# Mutating a nanobody against an archaeal GntR-type domain

The target is an archaeal protein containing a GntR-type helix-turn-helix domain, and the sequence used here may be just one domain of it. The site spans strands, loops and a little helix, mixing hydrophobic side chains with lysines and glutamates.

Target: MTNHTLHDGLDLKKEILKLAEKKGKIVTTSEIATEFKISWNTAEKALLELTIDNKIERLKKAGVNLWILK

Starting nanobody: DVQLVESGGGLVQPGGSLRLSCAASGDTSRILLRGWYRQAPGKQRELVATILVNGIPLYADSVKGRFTISRDNAKNTVYLQMNSLRPEDTAVYYCNAVSLLRSGRIVEYWGQGTLVTVSS

All structures and outcomes here come from computation, and none has been measured in the lab. Each step mutates the working design, the best nanobody so far. Numbering runs sequentially along each chain, not by an antibody scheme.

## Step 1: Y to V at position 59

The binder's framework residue Y59 only grazes target A62. With valine, the nanobody is a poorer predicted binder and has no reliable pose. So faint a contact does not explain the loss, and tyrosine stays.

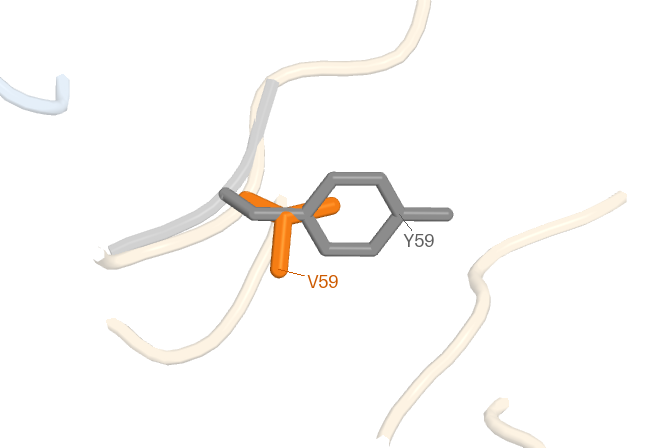
Y to V at position 59, with the old side chain gray and the new one orange; target residues, blue in other close-ups, are too distant to appear. Each close-up shows one of several predicted models, with close polar atoms joined by dashes; a bond that most other predictions lack is treated as absent in the text.

## Step 2: L to M at position 32, L to Y at position 33

In CDR1, L32 rests on target I68, while L33 brushes target I26, L59 and L66. The pair is predicted to be deleterious and is dropped. The binder's placement becomes uncertain, perhaps because one or both longer side chains fit poorly.

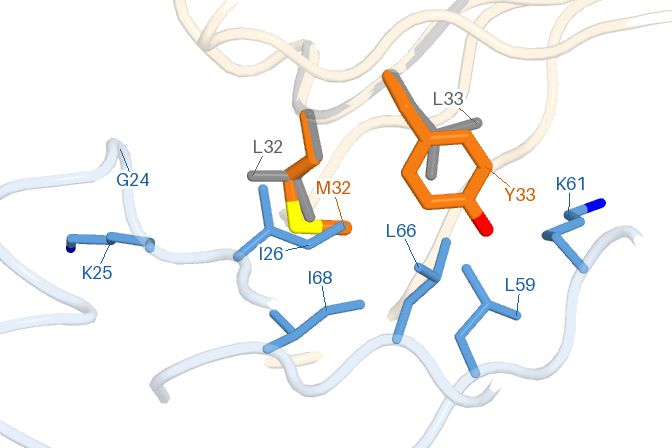
L to M at position 32 and L to Y at position 33, overlaid on the earlier pose near target I26, L66 and I68.

## Step 3: V to L at position 98

V98 in CDR3 makes marginal contact with target L59. The modelled interaction gets stronger, and L98 joins the working design. Leucine touches that residue just as lightly, so the contacts offer no clear reason.

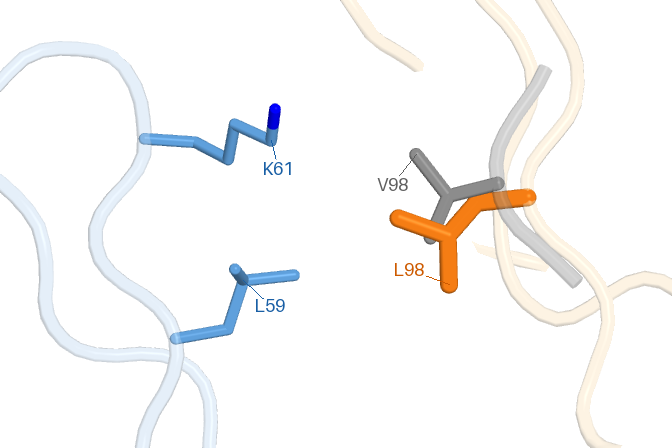
V to L at position 98, beside target L59 and K61.

## Step 4: N to G at position 54

N54 in CDR2 lies against target K23 and hydrogen-bonds to target E31. Glycine is computed to be strongly unfavorable here and is not adopted. No dependable pose emerges. Losing the side chain and loosening the loop may be costly in this particular sequence.

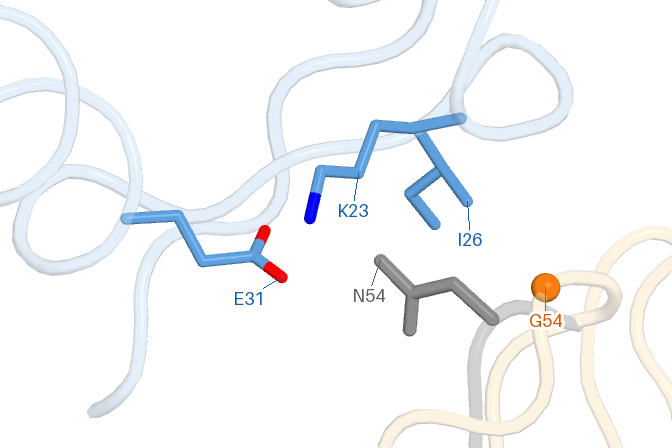
N to G at position 54, near target K23, I26 and E31.

## Step 5: V to R at position 53, N to T at position 54

The binder's V53 sits against target G24, next to N54 and its bond to target E31. This variant is a poorer predicted binder and is set aside. R53 and T54 still meet target G24 and K23, but the hydrogen bond disappears. That loss may outweigh the relief of binder R30 no longer lying near the target's similarly charged K25.

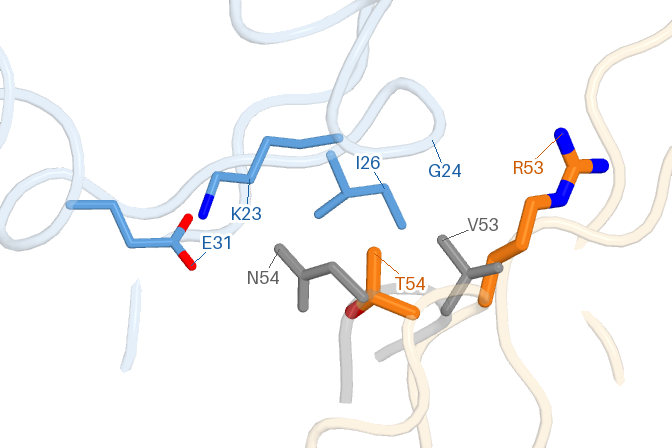
V to R at position 53 and N to T at position 54, with target K23, G24 and E31.

## Step 6: L to I at position 98

The binder's L98 skims target L59. With its isomer, the modelled interaction gets much weaker, so leucine remains. The complex cannot be placed confidently; isoleucine's branch next to the backbone may be awkward, though the original valine branches there too.

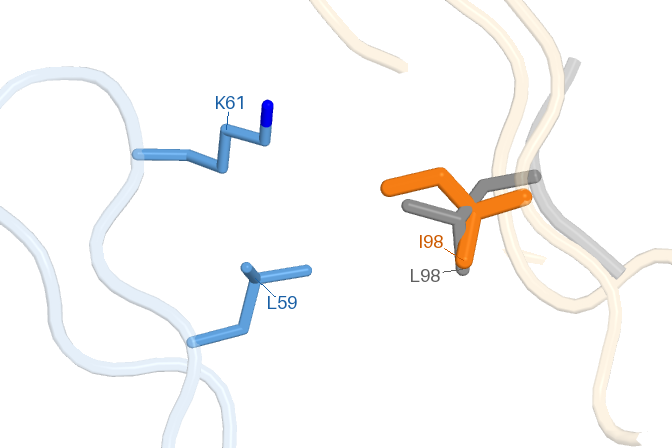
L to I at position 98, beside target L59 and K61.

## Step 7: N to D at position 54

This mutation makes an acid of the binder amide that contacts target K23 and E31. It is predicted to be highly deleterious and is rejected. The pose is uncertain, plausibly because aspartate cannot donate the hydrogen bond and would repel the glutamate.

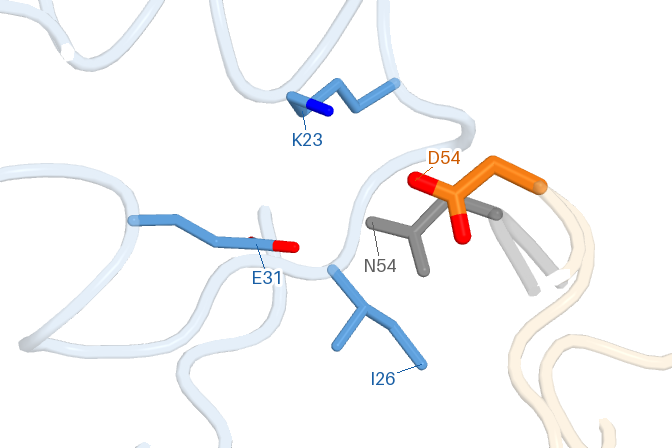
N to D at position 54, near target K23, I26 and E31.

## Step 8: L to Y at position 32, L to E at position 52

Binder L32 contacts target I68, and L52 in CDR2 covers target I26 and L66. The result is a far poorer predicted binder, and both leucines stay. No convincing pose is found. Burying a charge on hydrophobic surface is a likely problem, though the tyrosine may contribute.

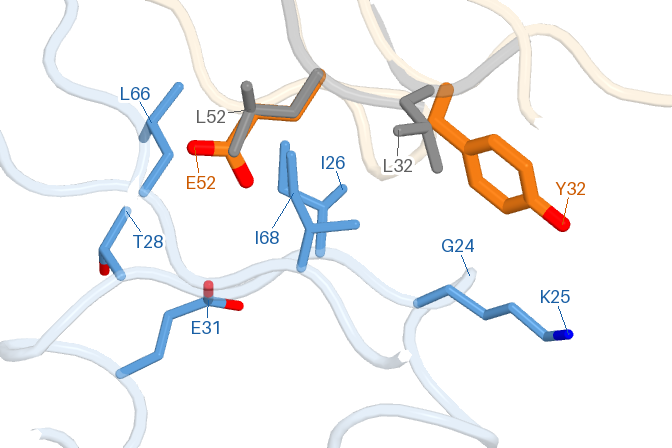
L to Y at position 32 and L to E at position 52, overlaid on the earlier pose near target I26, L66 and I68.

## Step 9: E to D at position 108

E108 in CDR3 forms a salt bridge with target K61. Shortening it is computed to be favorable, and D108 is carried forward. Aspartate has no lasting target contact, which leaves the gain unexplained but suggests the bridge is dispensable.

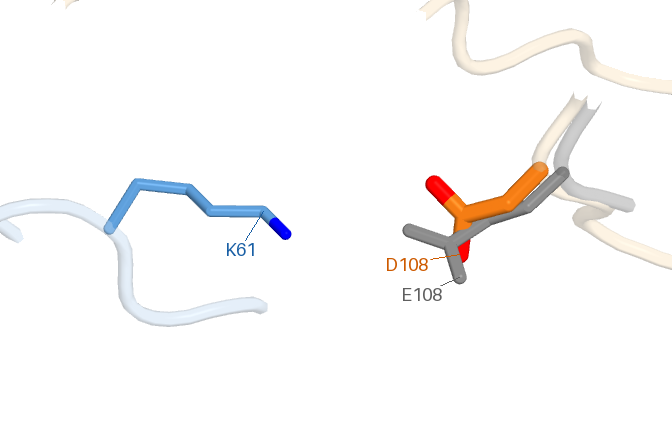
E to D at position 108, with target K61.

## Step 10: L to A at position 52

Binder L52 nestles against target I26 and L66. The modelled interaction gets far weaker with alanine, which is discarded. The binder has no clear placement, probably because a methyl group cannot span those two hydrophobic side chains.

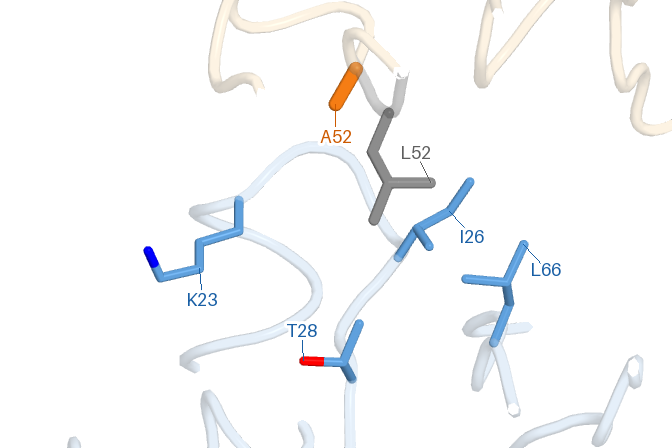
L to A at position 52, near target I26, T28 and L66.

## Step 11: P to L at position 57, L to Y at position 98

The binder's P57 makes no consistent target contact, while L98 lightly touches target L59 and I68. Together the mutations are computed to be very unfavorable, and neither is kept.

L57 remains disengaged, but Y98 presses on target L59 and K61 and hydrogen-bonds to the lysine. Binder N54 also gains a hydrogen bond to the backbone of target I26. Meanwhile binder L32 loses target K25 and I26, so the new bonds may come at the expense of more useful packing. Removing proline could also reshape CDR2.

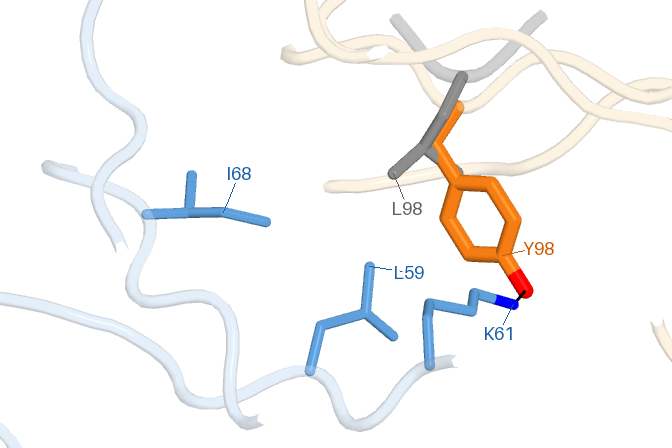
L to Y at position 98, with target L59, K61 and I68.

## Step 12: L to F at position 52, L to N at position 100

Binder L52 lies on target I26 and L66, and L100 in CDR3 just reaches target K25 and L69. The combination is predicted to be strongly deleterious and is dropped. With no trustworthy pose, either crowding by the ring or the new polarity in CDR3 could be responsible.

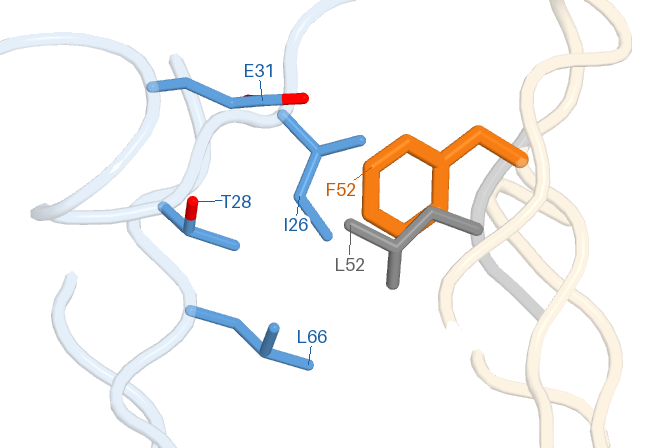
L to F at position 52, near target I26, E31 and L66.

## Step 13: V to T at position 53, D to E at position 108

Binder V53 meets target G24, whereas D108 has no steady partner on the target. This is a much poorer predicted binder, so the working design stands. Its pose is unresolved. Restoring glutamate undoes an earlier gain, and threonine's hydroxyl may add a cost.

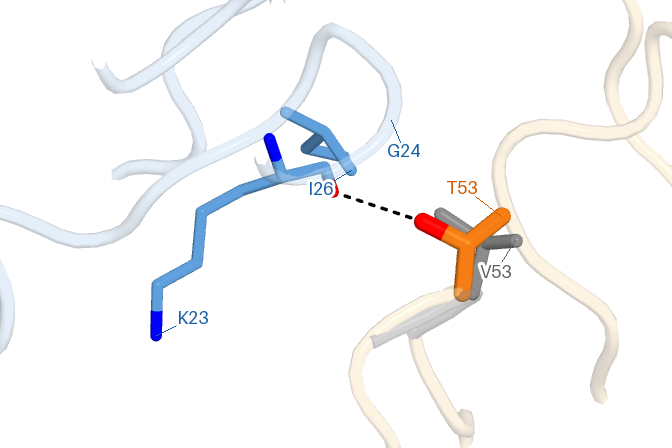
V to T at position 53, beside target K23, G24 and I26.

## Step 14: V to Y at position 53, I to K at position 106

Binder V53 touches target G24, and I106 in CDR3 leans on target E57 and I68. The modelled interaction gets much weaker, and the pair is abandoned. No pose is credible. Lysine might pair with the glutamate but would suit the isoleucine poorly, and tyrosine may crowd the target's loop.

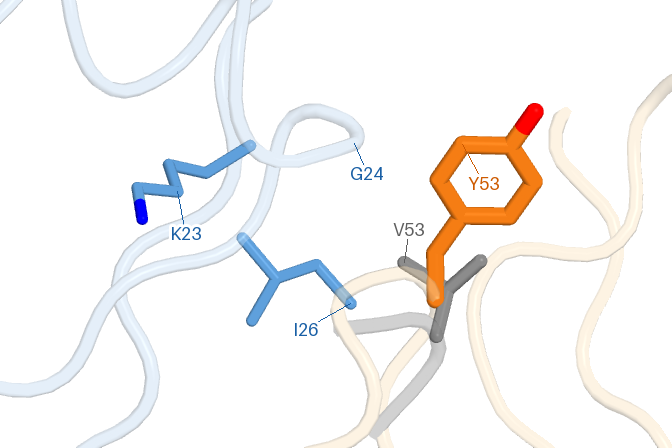
V to Y at position 53, beside target K23, G24 and I26.

## Step 15: N to G at position 54, I to L at position 106

Binder N54 hydrogen-bonds to target E31, while I106 contacts target E57 and I68. The pair is predicted to be beneficial, and both mutations enter the working design.

G54 only grazes target K23, and L106 keeps target I68. Elsewhere, binder L33 now settles against target I26, K61 and L66, suggesting that a small shift improves the packing. Glycine alone fares badly in step 4, so its effect seems to depend on context, which now includes both L106 and D108. Neither new mutation can take the credit alone.

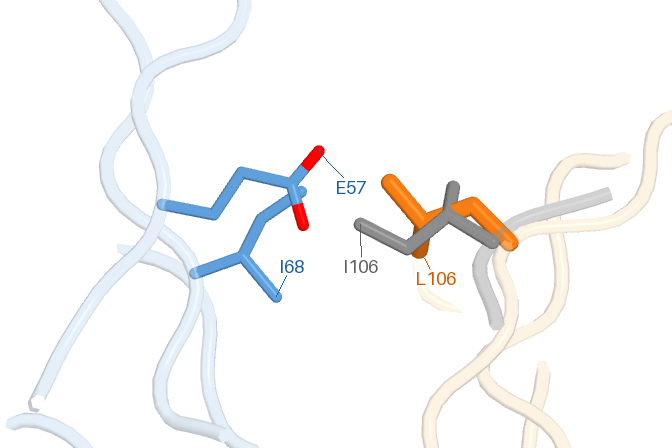
I to L at position 106, with target E57 and I68.

## Step 16: L to Y at position 33, L to I at position 58

Binder L33 sits among target I26, K61 and L66, and L58 in CDR2 covers target V64 and L66. The change is computed to be highly unfavorable and is not retained. The placement is doubtful, perhaps because this shared patch accommodates leucine's shape better than a ring or an earlier branch.

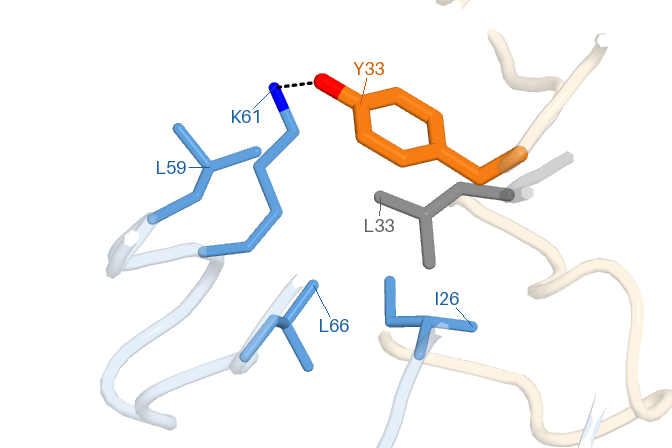
L to Y at position 33, near target I26, K61 and L66.

## Step 17: L to G at position 32, L to W at position 58

Binder L32 bridges target I26 and I68, while L58 rests on target V64 and L66. The variant is a far poorer predicted binder and is discarded. It lacks a reliable pose: glycine probably leaves a gap, and tryptophan may be too large.

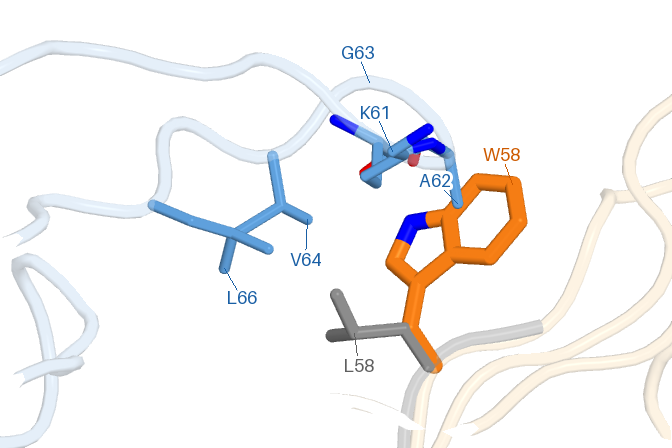
L to W at position 58, overlaid on the earlier pose near target V64 and L66.

## Step 18: L to I at position 32

Binder L32 contacts target I26 and I68. Moving its branch point is predicted to be strongly deleterious, so leucine stays. Isoleucine keeps both partners, and binder L100 gains target K25, but binder L33 loses target I26 and binder L52 loses target V27. The altered shape apparently disturbs its neighbors' packing.

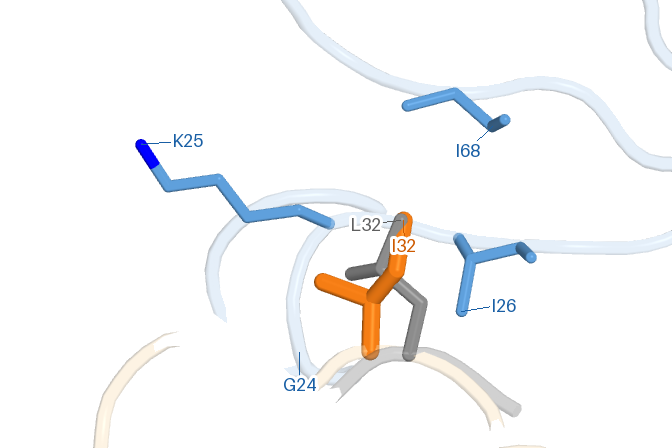
L to I at position 32, with target K25, I26 and I68.

## Step 19: L to V at position 100

Binder L100 makes only glancing contact with target K25, I68 and L69. The modelled interaction gets far weaker, and valine is rejected. No confident placement results. These light contacts hardly explain the loss, though leucine may support the shape of CDR3.

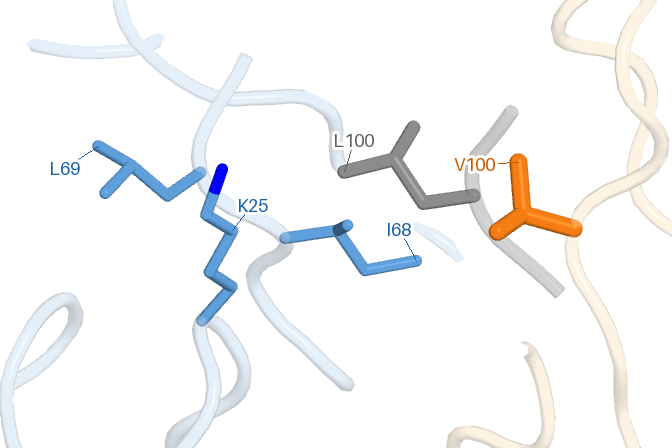
L to V at position 100, near target K25, I68 and L69.

## The resulting design

The best design is the one from step 15, carrying N to G at position 54, V to L at position 98, I to L at position 106 and E to D at position 108. It is a far better predicted binder than the starting nanobody, although its interface is modelled with only moderate confidence.

Final nanobody: DVQLVESGGGLVQPGGSLRLSCAASGDTSRILLRGWYRQAPGKQRELVATILVGGIPLYADSVKGRFTISRDNAKNTVYLQMNSLRPEDTAVYYCNALSLLRSGRLVDYWGQGTLVTVSS

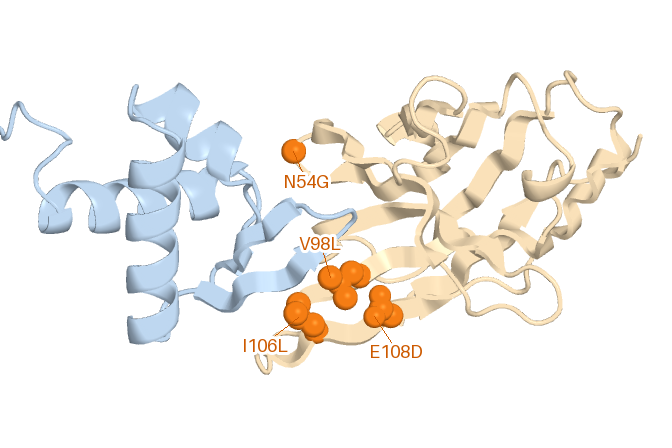
The final complex, with the target pale blue, the binder pale orange and the mutated side chains as orange spheres.

## What this target wants

The predictions favor leucines over the target's hydrophobic patch of I26, V27, V64, L66 and I68, supplied by binder positions 32, 33, 52, 58 and 106. Around them, the binder's Y37 hydrogen-bonds to target K61, L47 meets target K61 and A62, V53 meets target G24, and I56 lies against target E31.

Leucine is also favored at binder positions 98 and 100 despite little contact, and aspartate is preferred to glutamate at 108. Glycine at 54 is favored only in the design that also has L106 and D108.

The predictions argue against shrinking the binder's L52 and against swapping leucine for a β-branched residue at 32, 98 or 100. Variants that bring aromatic rings or charges onto the hydrophobic patch also fare poorly, though each carries a second mutation. Overall, well-fitted aliphatic packing appears to matter more here than an extra hydrogen bond or salt bridge.